# Tuning a minibinder against an ATP-binding cassette domain

The starting design is a 63-residue minibinder with a helix and three strands at its interface. It sits along a strand edge of its target, an ATP-binding cassette domain-containing protein from Gammaproteobacteria. All structures and binding effects here are inferred by computation, not observed.

Target sequence: DPYSSLDPRKTLREIVTLPLIVHDIGSHAERRKRTEGMMDVVGLPKRVINSYPSQLSGGQRQRVAIARALVMRPDVLICDEPTSALDVSVQAQILNLLQDLKQEFGLTYLLISHNLAVIEHLADRVAVM

Starting design: MTRLERQAELAIRVIREMGAKKVASLVSVDGEFYTALATVDENGDPNPPTVFDAEGTRVLPVR

Co-folded model of the target and the binder:
């Protein structure tokens, strides 16, 4: 891109950090530490932190979305059909990651899903919309 | 109402009904992953939620 200085694209680092910036949470150093930590937690290699989402698989893009959602340490994570955009082999990986994160961070999940296996695996509460 | 607007509205309900102070939502629309984020102000009232697309672009905030 010969006009990269005008390029509005955000790297994964910038994308995951957004919730902290928008909600004025943490210093610059704390934000960097949290962002890098969440990338590790969701299983993304450090070498992609300066990449763009178009360079990632669907499963990797979902891991980025999870990292972004969790970087601010929410009390409740709403999961709206969290694997529906993913192929079957990747869905299990994402569901296991979400379960691990729930236990590790003590999160409350509110799950919206028509898939009973996902509901049985993850839900603390179920919403039908 | 769009699915993103519904998710932003649900985040506000979670704040009000469950006493949450920080709520995040993972939602997929047409294969793209969005995040809706909601917090409370100093009085405990919900701030307007923010919604980001997969590229980190803020889509129009909902209530």

The binder's first strand pairs with the target backbone at D75, V76, I78 and D80. Its helix covers target V76, I78 and L110, while its other strands meet the target helices carrying L18 and R68. Each variant is built on and compared with the template, the best design so far. Mutations always refer to the binder.

## The paired strand and its flanks

The first variant is K21P/A24Q/T35V. Binder K21 hydrogen-bonds through its backbone to target D75, A24 nestles against target A69 and P74, and T35 hydrogen-bonds to target R68. The set is predicted to diminish binding sharply. No reliable pose emerges; glutamine may crowd alanine's space, and valine lacks threonine's hydroxyl.

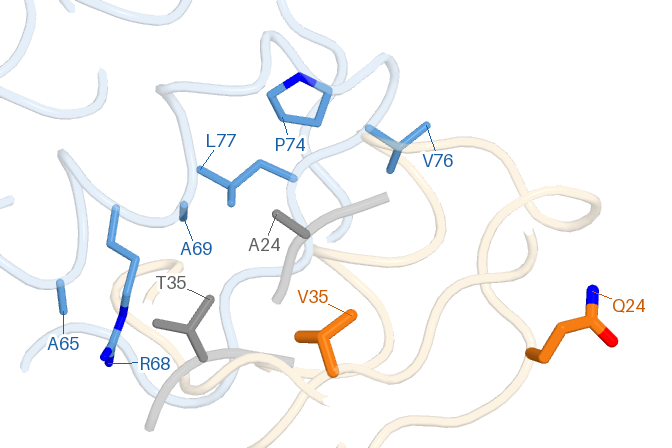
A24Q and T35V laid onto the template's pose, with old side chains gray, new ones orange and target residues, including R68, A69 and P74, blue. Here and below, any dashes link polar atoms that lie close in one sampled model; only those that persist from model to model count as bonds in the text.

R3F/A24Q/E55K alters the same alanine, plus R3, which forms a salt bridge with target D80, and E55, which touches target P53. A much weaker binder is expected. Its placement is again uncertain, making the shared A24Q a suspect, though it is never tested alone.

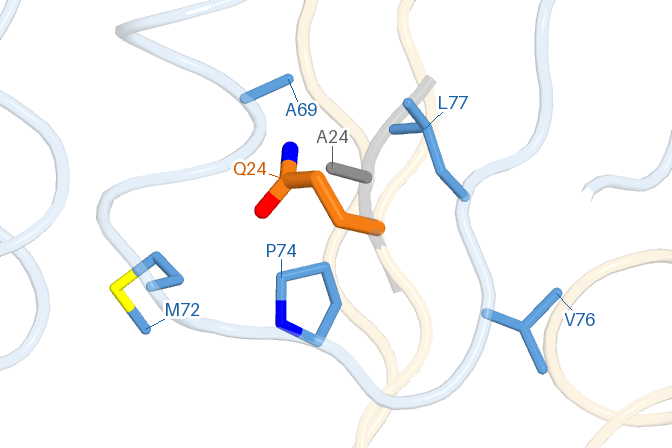
A24Q among target A69, M72 and P74.

In R6Y/L10K/G56N, R6 starts against target M129, L10 covers target I78 and L110, and G56 is peripheral. The variant is predicted to diminish binding. Binder Y6 and N56 find no lasting partners and K10 meets target I112 instead, probably sacrificing useful hydrophobic packing.

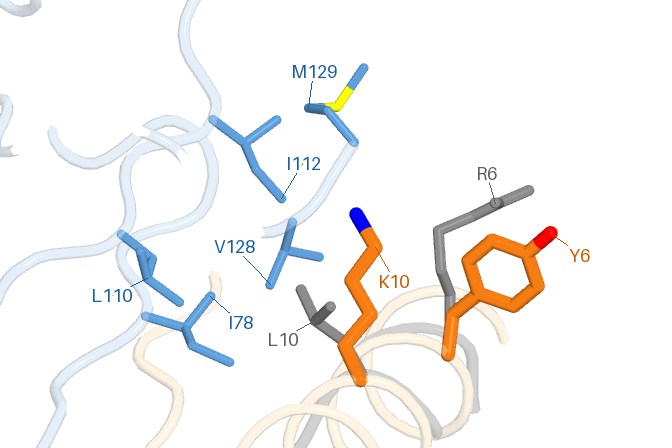
L10K and R6Y near target I78, L110, I112 and M129.

L10R/V27Q/F33H replaces that leucine, V27 beside target D80, and F33 against target R61, Q62, A85 and L86. It is expected to be a weaker binder. The pose shifts, binder R10 takes over R3's salt bridge to target D80, and H33 hydrogen-bonds to target Q62. These polar contacts apparently cannot repay the lost packing.

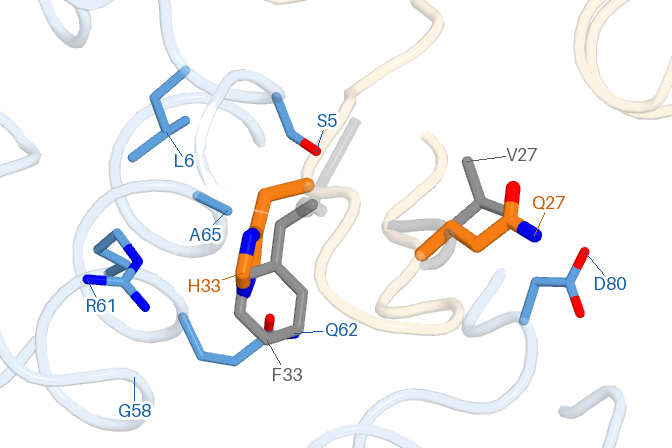
F33H and V27Q with target R61, Q62 and D80.

S28M/F52L/E55W changes a serine grazing target S84, a ring on target L18 and V22, and the glutamate by target P53. Binding is predicted to diminish. Binder M28 reaches target L86 and W55 stays by target P53, but L52 loses target V22 and F33 loses target R61 and A85, which may outweigh the gains.

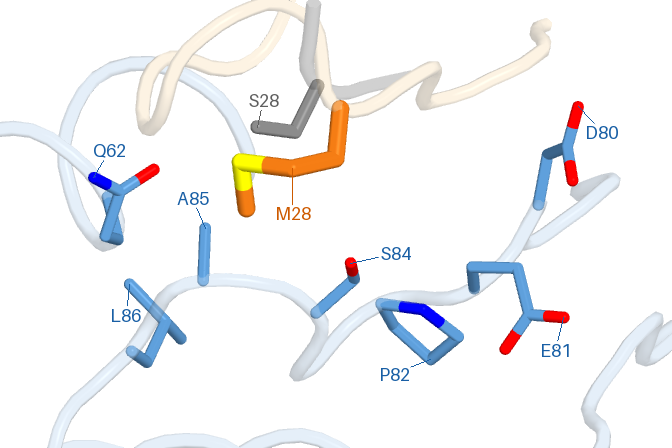
S28M beside target S84, A85 and L86.

Next is K22Y/T39Y/R58S. Binder K22 hydrogen-bonds to the backbone of target M72 and R73, T39 bonds to target H23, and R58 has no stable partner. The prediction is a much weaker binder. Both tyrosines touch the target but lose those side-chain hydrogen bonds, a plausible cause.

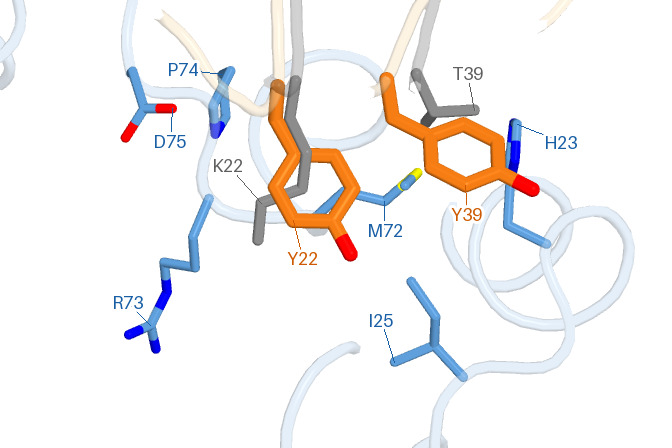
K22Y and T39Y with target H23, M72 and P74.

K22H/V23K/T50F replaces the same lysine, V23 on target I78, and T50, which skims target V22 and H23. It is predicted to diminish binding greatly. The complex cannot be placed reliably, though putting a charge against hydrophobic target I78 could be costly.

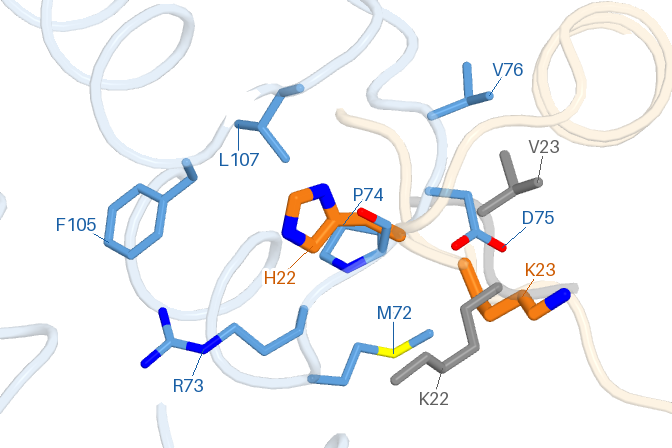
K22H and V23K overlaid on the template's pose near target M72, D75 and V76.

V14A/F52K/E55K alters V14 on target V76, F52 on target L18 and V22, and E55 by target P53. A far weaker binder is expected. Binder A14 and K55 lose steady contact and K52 retains only target V22, suggesting that too much hydrophobic cover is gone.

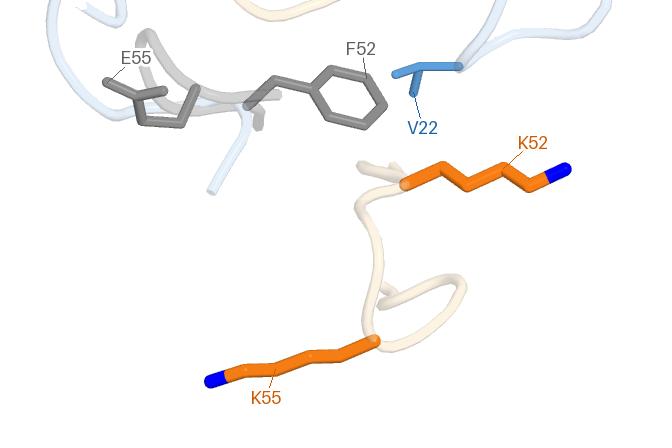
F52K and E55K with target V22, the old binder laid onto the new pose.

In S25T/L26E/T35R, S25 initially touches target I78, L26 sits among target A65, I66, A69 and L77, and T35 bonds to target R68. Binding is predicted to diminish steeply. There is no dependable pose, but burying glutamate and setting arginine beside arginine are both likely penalties.

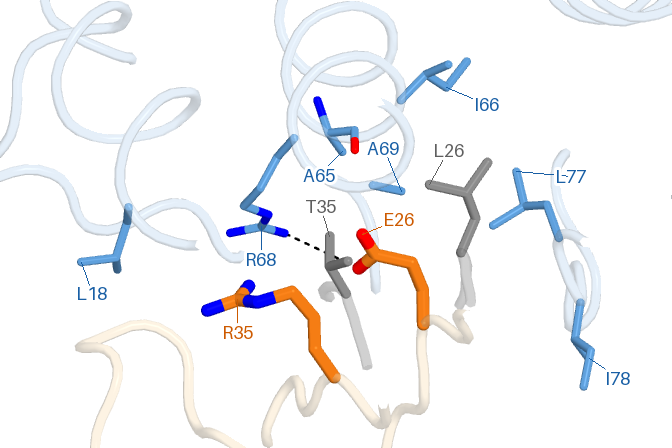
L26E and T35R near target I66, R68 and L77.

M18W/L26V/F33Q changes that leucine, M18 against target R125, and F33 on the patch around target Q62. Predicted binding is about unchanged, so the starting design remains the template. Binder V26 keeps its backbone pairing but packs only against target A65. W18 adds target V76 and L110, and Q33 hydrogen-bonds to target Q62, so gains may offset losses.

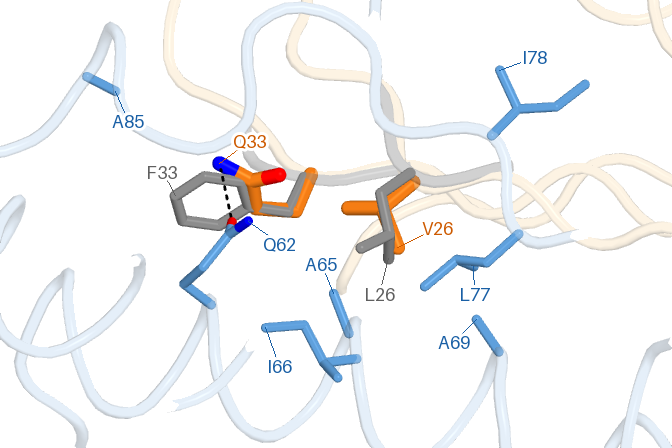
L26V and F33Q with target Q62, A65 and I66.

## The sheet face and adjoining loops

S28T/L37I/F52W involves the serine near target S84, L37 on target P19 and M72, and F52 on target L18 and V22. It is predicted to boost binding and becomes the template. Binder W52 adds target P19 and R68, I37 adds target H23, and T28 stays peripheral. Broader coverage of this target helix probably helps, although no single mutation can be credited.

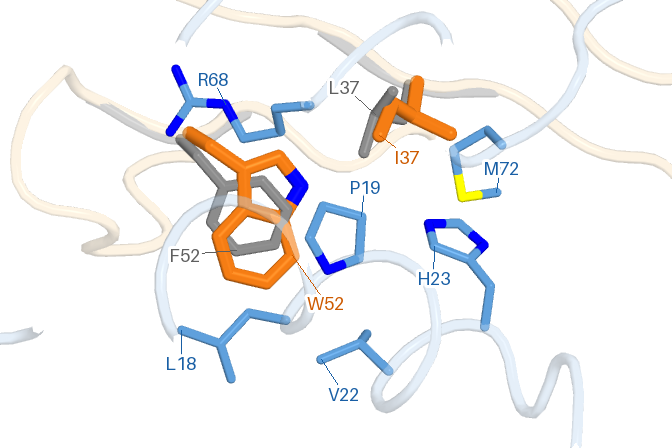
F52W and L37I against target L18, P19, V22, H23 and M72.

V14I/K21V/L26F changes V14 on target V76, K21 at target D75, and L26 among target A65, I66 and L77. The variant is expected to be a much weaker binder. No trustworthy pose results; phenylalanine may be too bulky for the leucine's pocket.

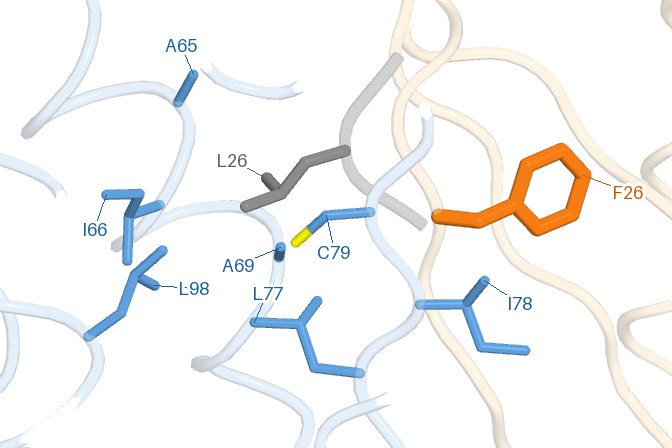
L26F among target A65, I66 and L77.

In A11R/Y34F/E55D, A11 only brushes target I78, Y34 grazes target R68, and E55 touches target P53. The combination is predicted to diminish binding greatly. Binder R11 and F34 reach target Y3, and D55 reaches target K10. Meanwhile S25 loses target I78 and L26 loses target I66, hinting that the central strand sits less snugly.

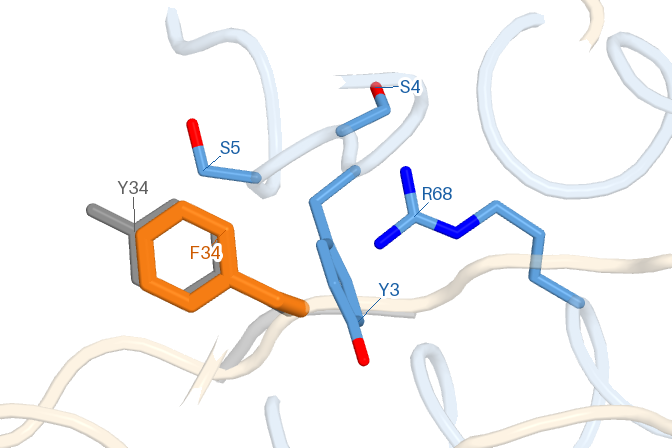
Y34F near target Y3, S5 and R68.

Q7E/S25Q/F33L replaces Q7, hydrogen-bonded to target D80, S25 on target I78, and the ring by target Q62. Binding is expected to stay about level, and the template stands. Binder Q25 keeps target I78 and L33 keeps target R61 and Q62, but E7 puts like charge near target D80 and R3's salt bridge disappears. The contacts do not explain why this costs so little.

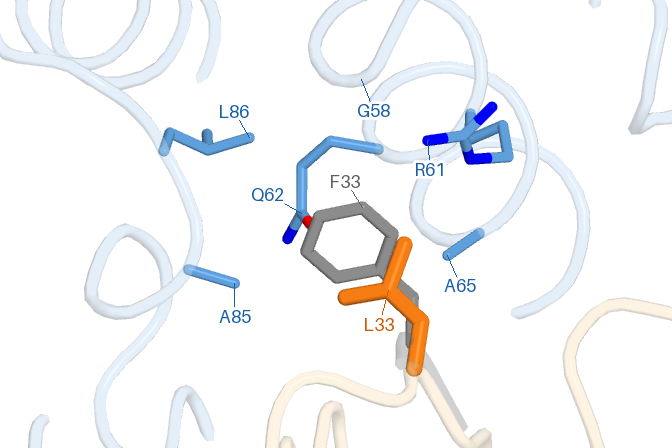
F33L beside target R61, Q62, A85 and L86.

M18A/K21F/T28S changes M18, now only skimming target R125, K21 at target D75, and T28 near target S84. A weaker binder is expected. Binder A18 loses contact, F21 keeps the backbone bond, and S28 gains hydrogen bonds to target D80 and S84, so the contacts offer no clear cause.

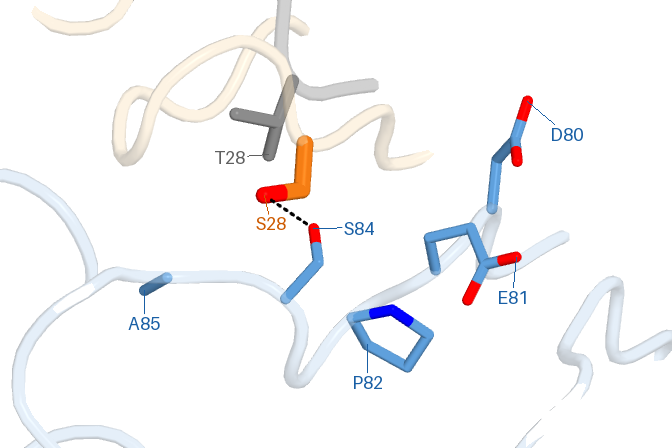
T28S near target D80 and S84.

A20G/K21A/T28V revisits K21 and T28 along with A20, which lightly touches target D75 and V76. It is predicted to diminish binding sharply. Without a reliable pose, one guess is that glycine loosens the loop entering the paired strand.

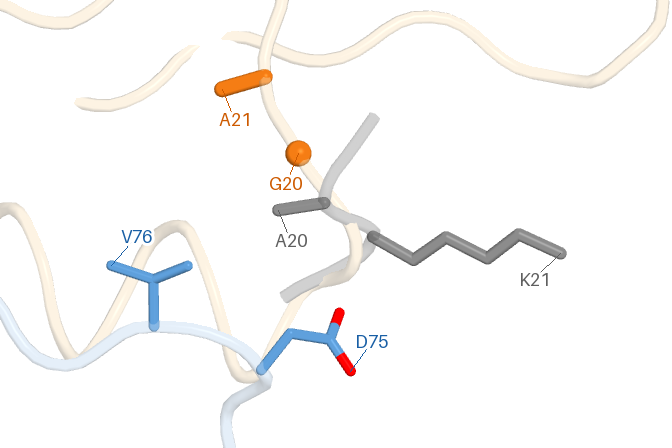
K21A and A20G laid onto the template's pose beside target D75 and V76.

A20V/A54P/E55D alters the same alanine and two loop residues near target P53. Predicted binding hardly moves, and the mutations are not kept. Binder V20 settles against target D75 and V76 while P54 and D55 make only glancing contact. Reduced packing by binder L10 and F33 may cancel any gain.

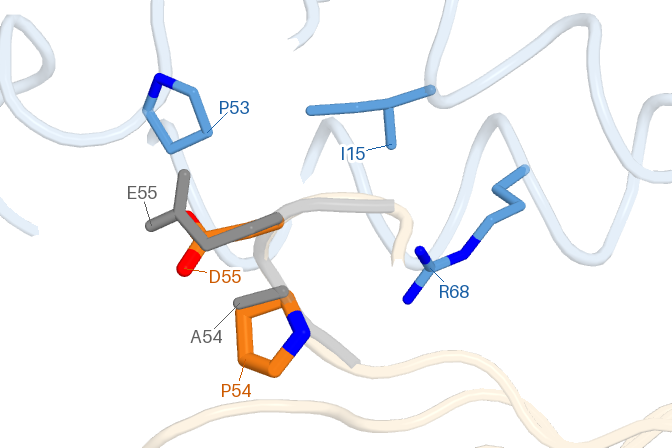
E55D and A54P near target I15, P53 and R68.

## The central strand and its neighbours

In L26M/T35Q/T57W, L26 starts in its pocket by target I66, T35 bonds to target R68, and T57 grazes target K10. Binding is predicted to diminish. Binder Q35 still bonds to target R68 and W57 reaches target L18 and V22, but M26 keeps only its backbone pairing. Lost pocket packing may contribute, as may binder D53's lost bond to target R68.

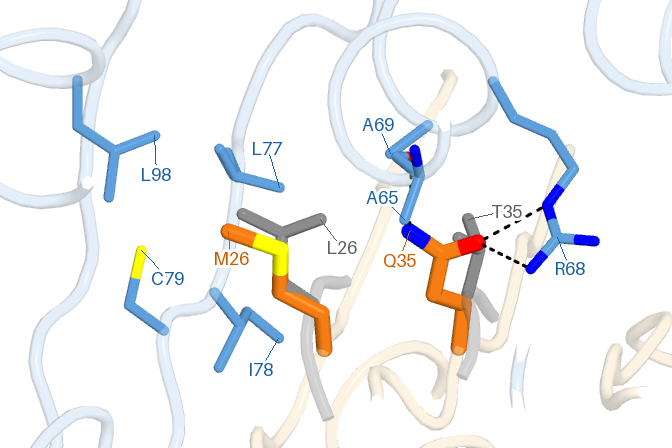
L26M and T35Q with target A65, R68 and L77.

Q7I/S25A/V62P replaces the glutamine bonded to target D80, the serine on target I78, and a valine without lasting target contact. It is expected to be a stronger binder, and all three mutations are kept. Binder I7 rests on target D80 without the hydrogen bond, A25 stays on target I78, and P62 remains unengaged. Burying less polar side chains might help, but no new contact explains the gain.

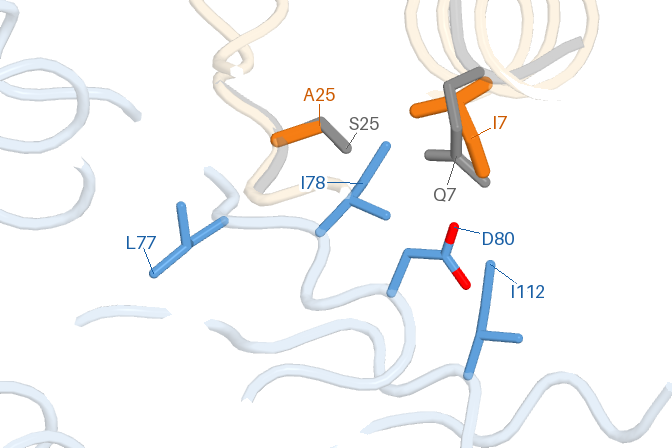
Q7I and S25A near target I78, D80 and I112.

## What the target wants

The best design carries Q7I/S25A/S28T/L37I/F52W/V62P and is expected to be a much stronger binder than the start.

Final design: MTRLERIAELAIRVIREMGAKKVAALVTVDGEFYTAIATVDENGDPNPPTVWDAEGTRVLPPR

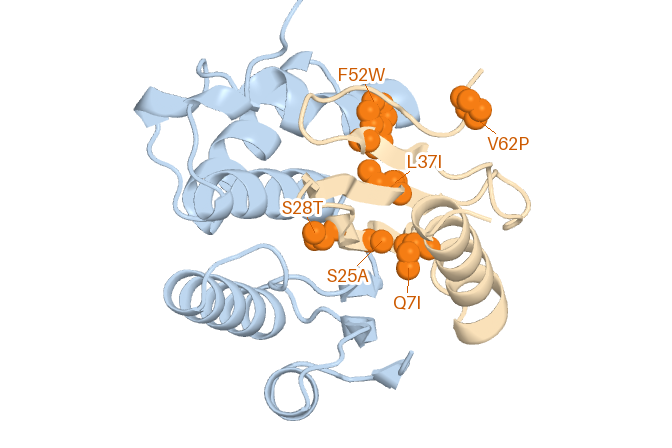
The final complex, with the target pale blue, the binder pale orange and side chains that differ from the start as orange spheres.

The predictions favor a binder strand, residues 22 to 26, paired with the target backbone from D75 to D80. The best design has alanine at 24 and 25, and leucine at 26 against target A65, I66 and L77; valine at 26 is tolerated in one combination. Binder K22 and T35 supply hydrogen bonds to target M72 and R68, while hydrophobic L10 and V14 cover target I78, L110 and V76.

Over target L18, P19, V22 and H23, the predictions favor broad hydrophobic coverage, here from binder I37 and W52. Binder positions 7 and 33 look more permissive, and side-chain polar bonds to target D80 appear dispensable.

The predictions disfavor variants with charge at binder positions 10, 23, 26 or 52, glutamine at 24, phenylalanine or methionine at 26, or replacements for K22 and T35. Because the mutations always come in groups, each of these preferences remains an inference.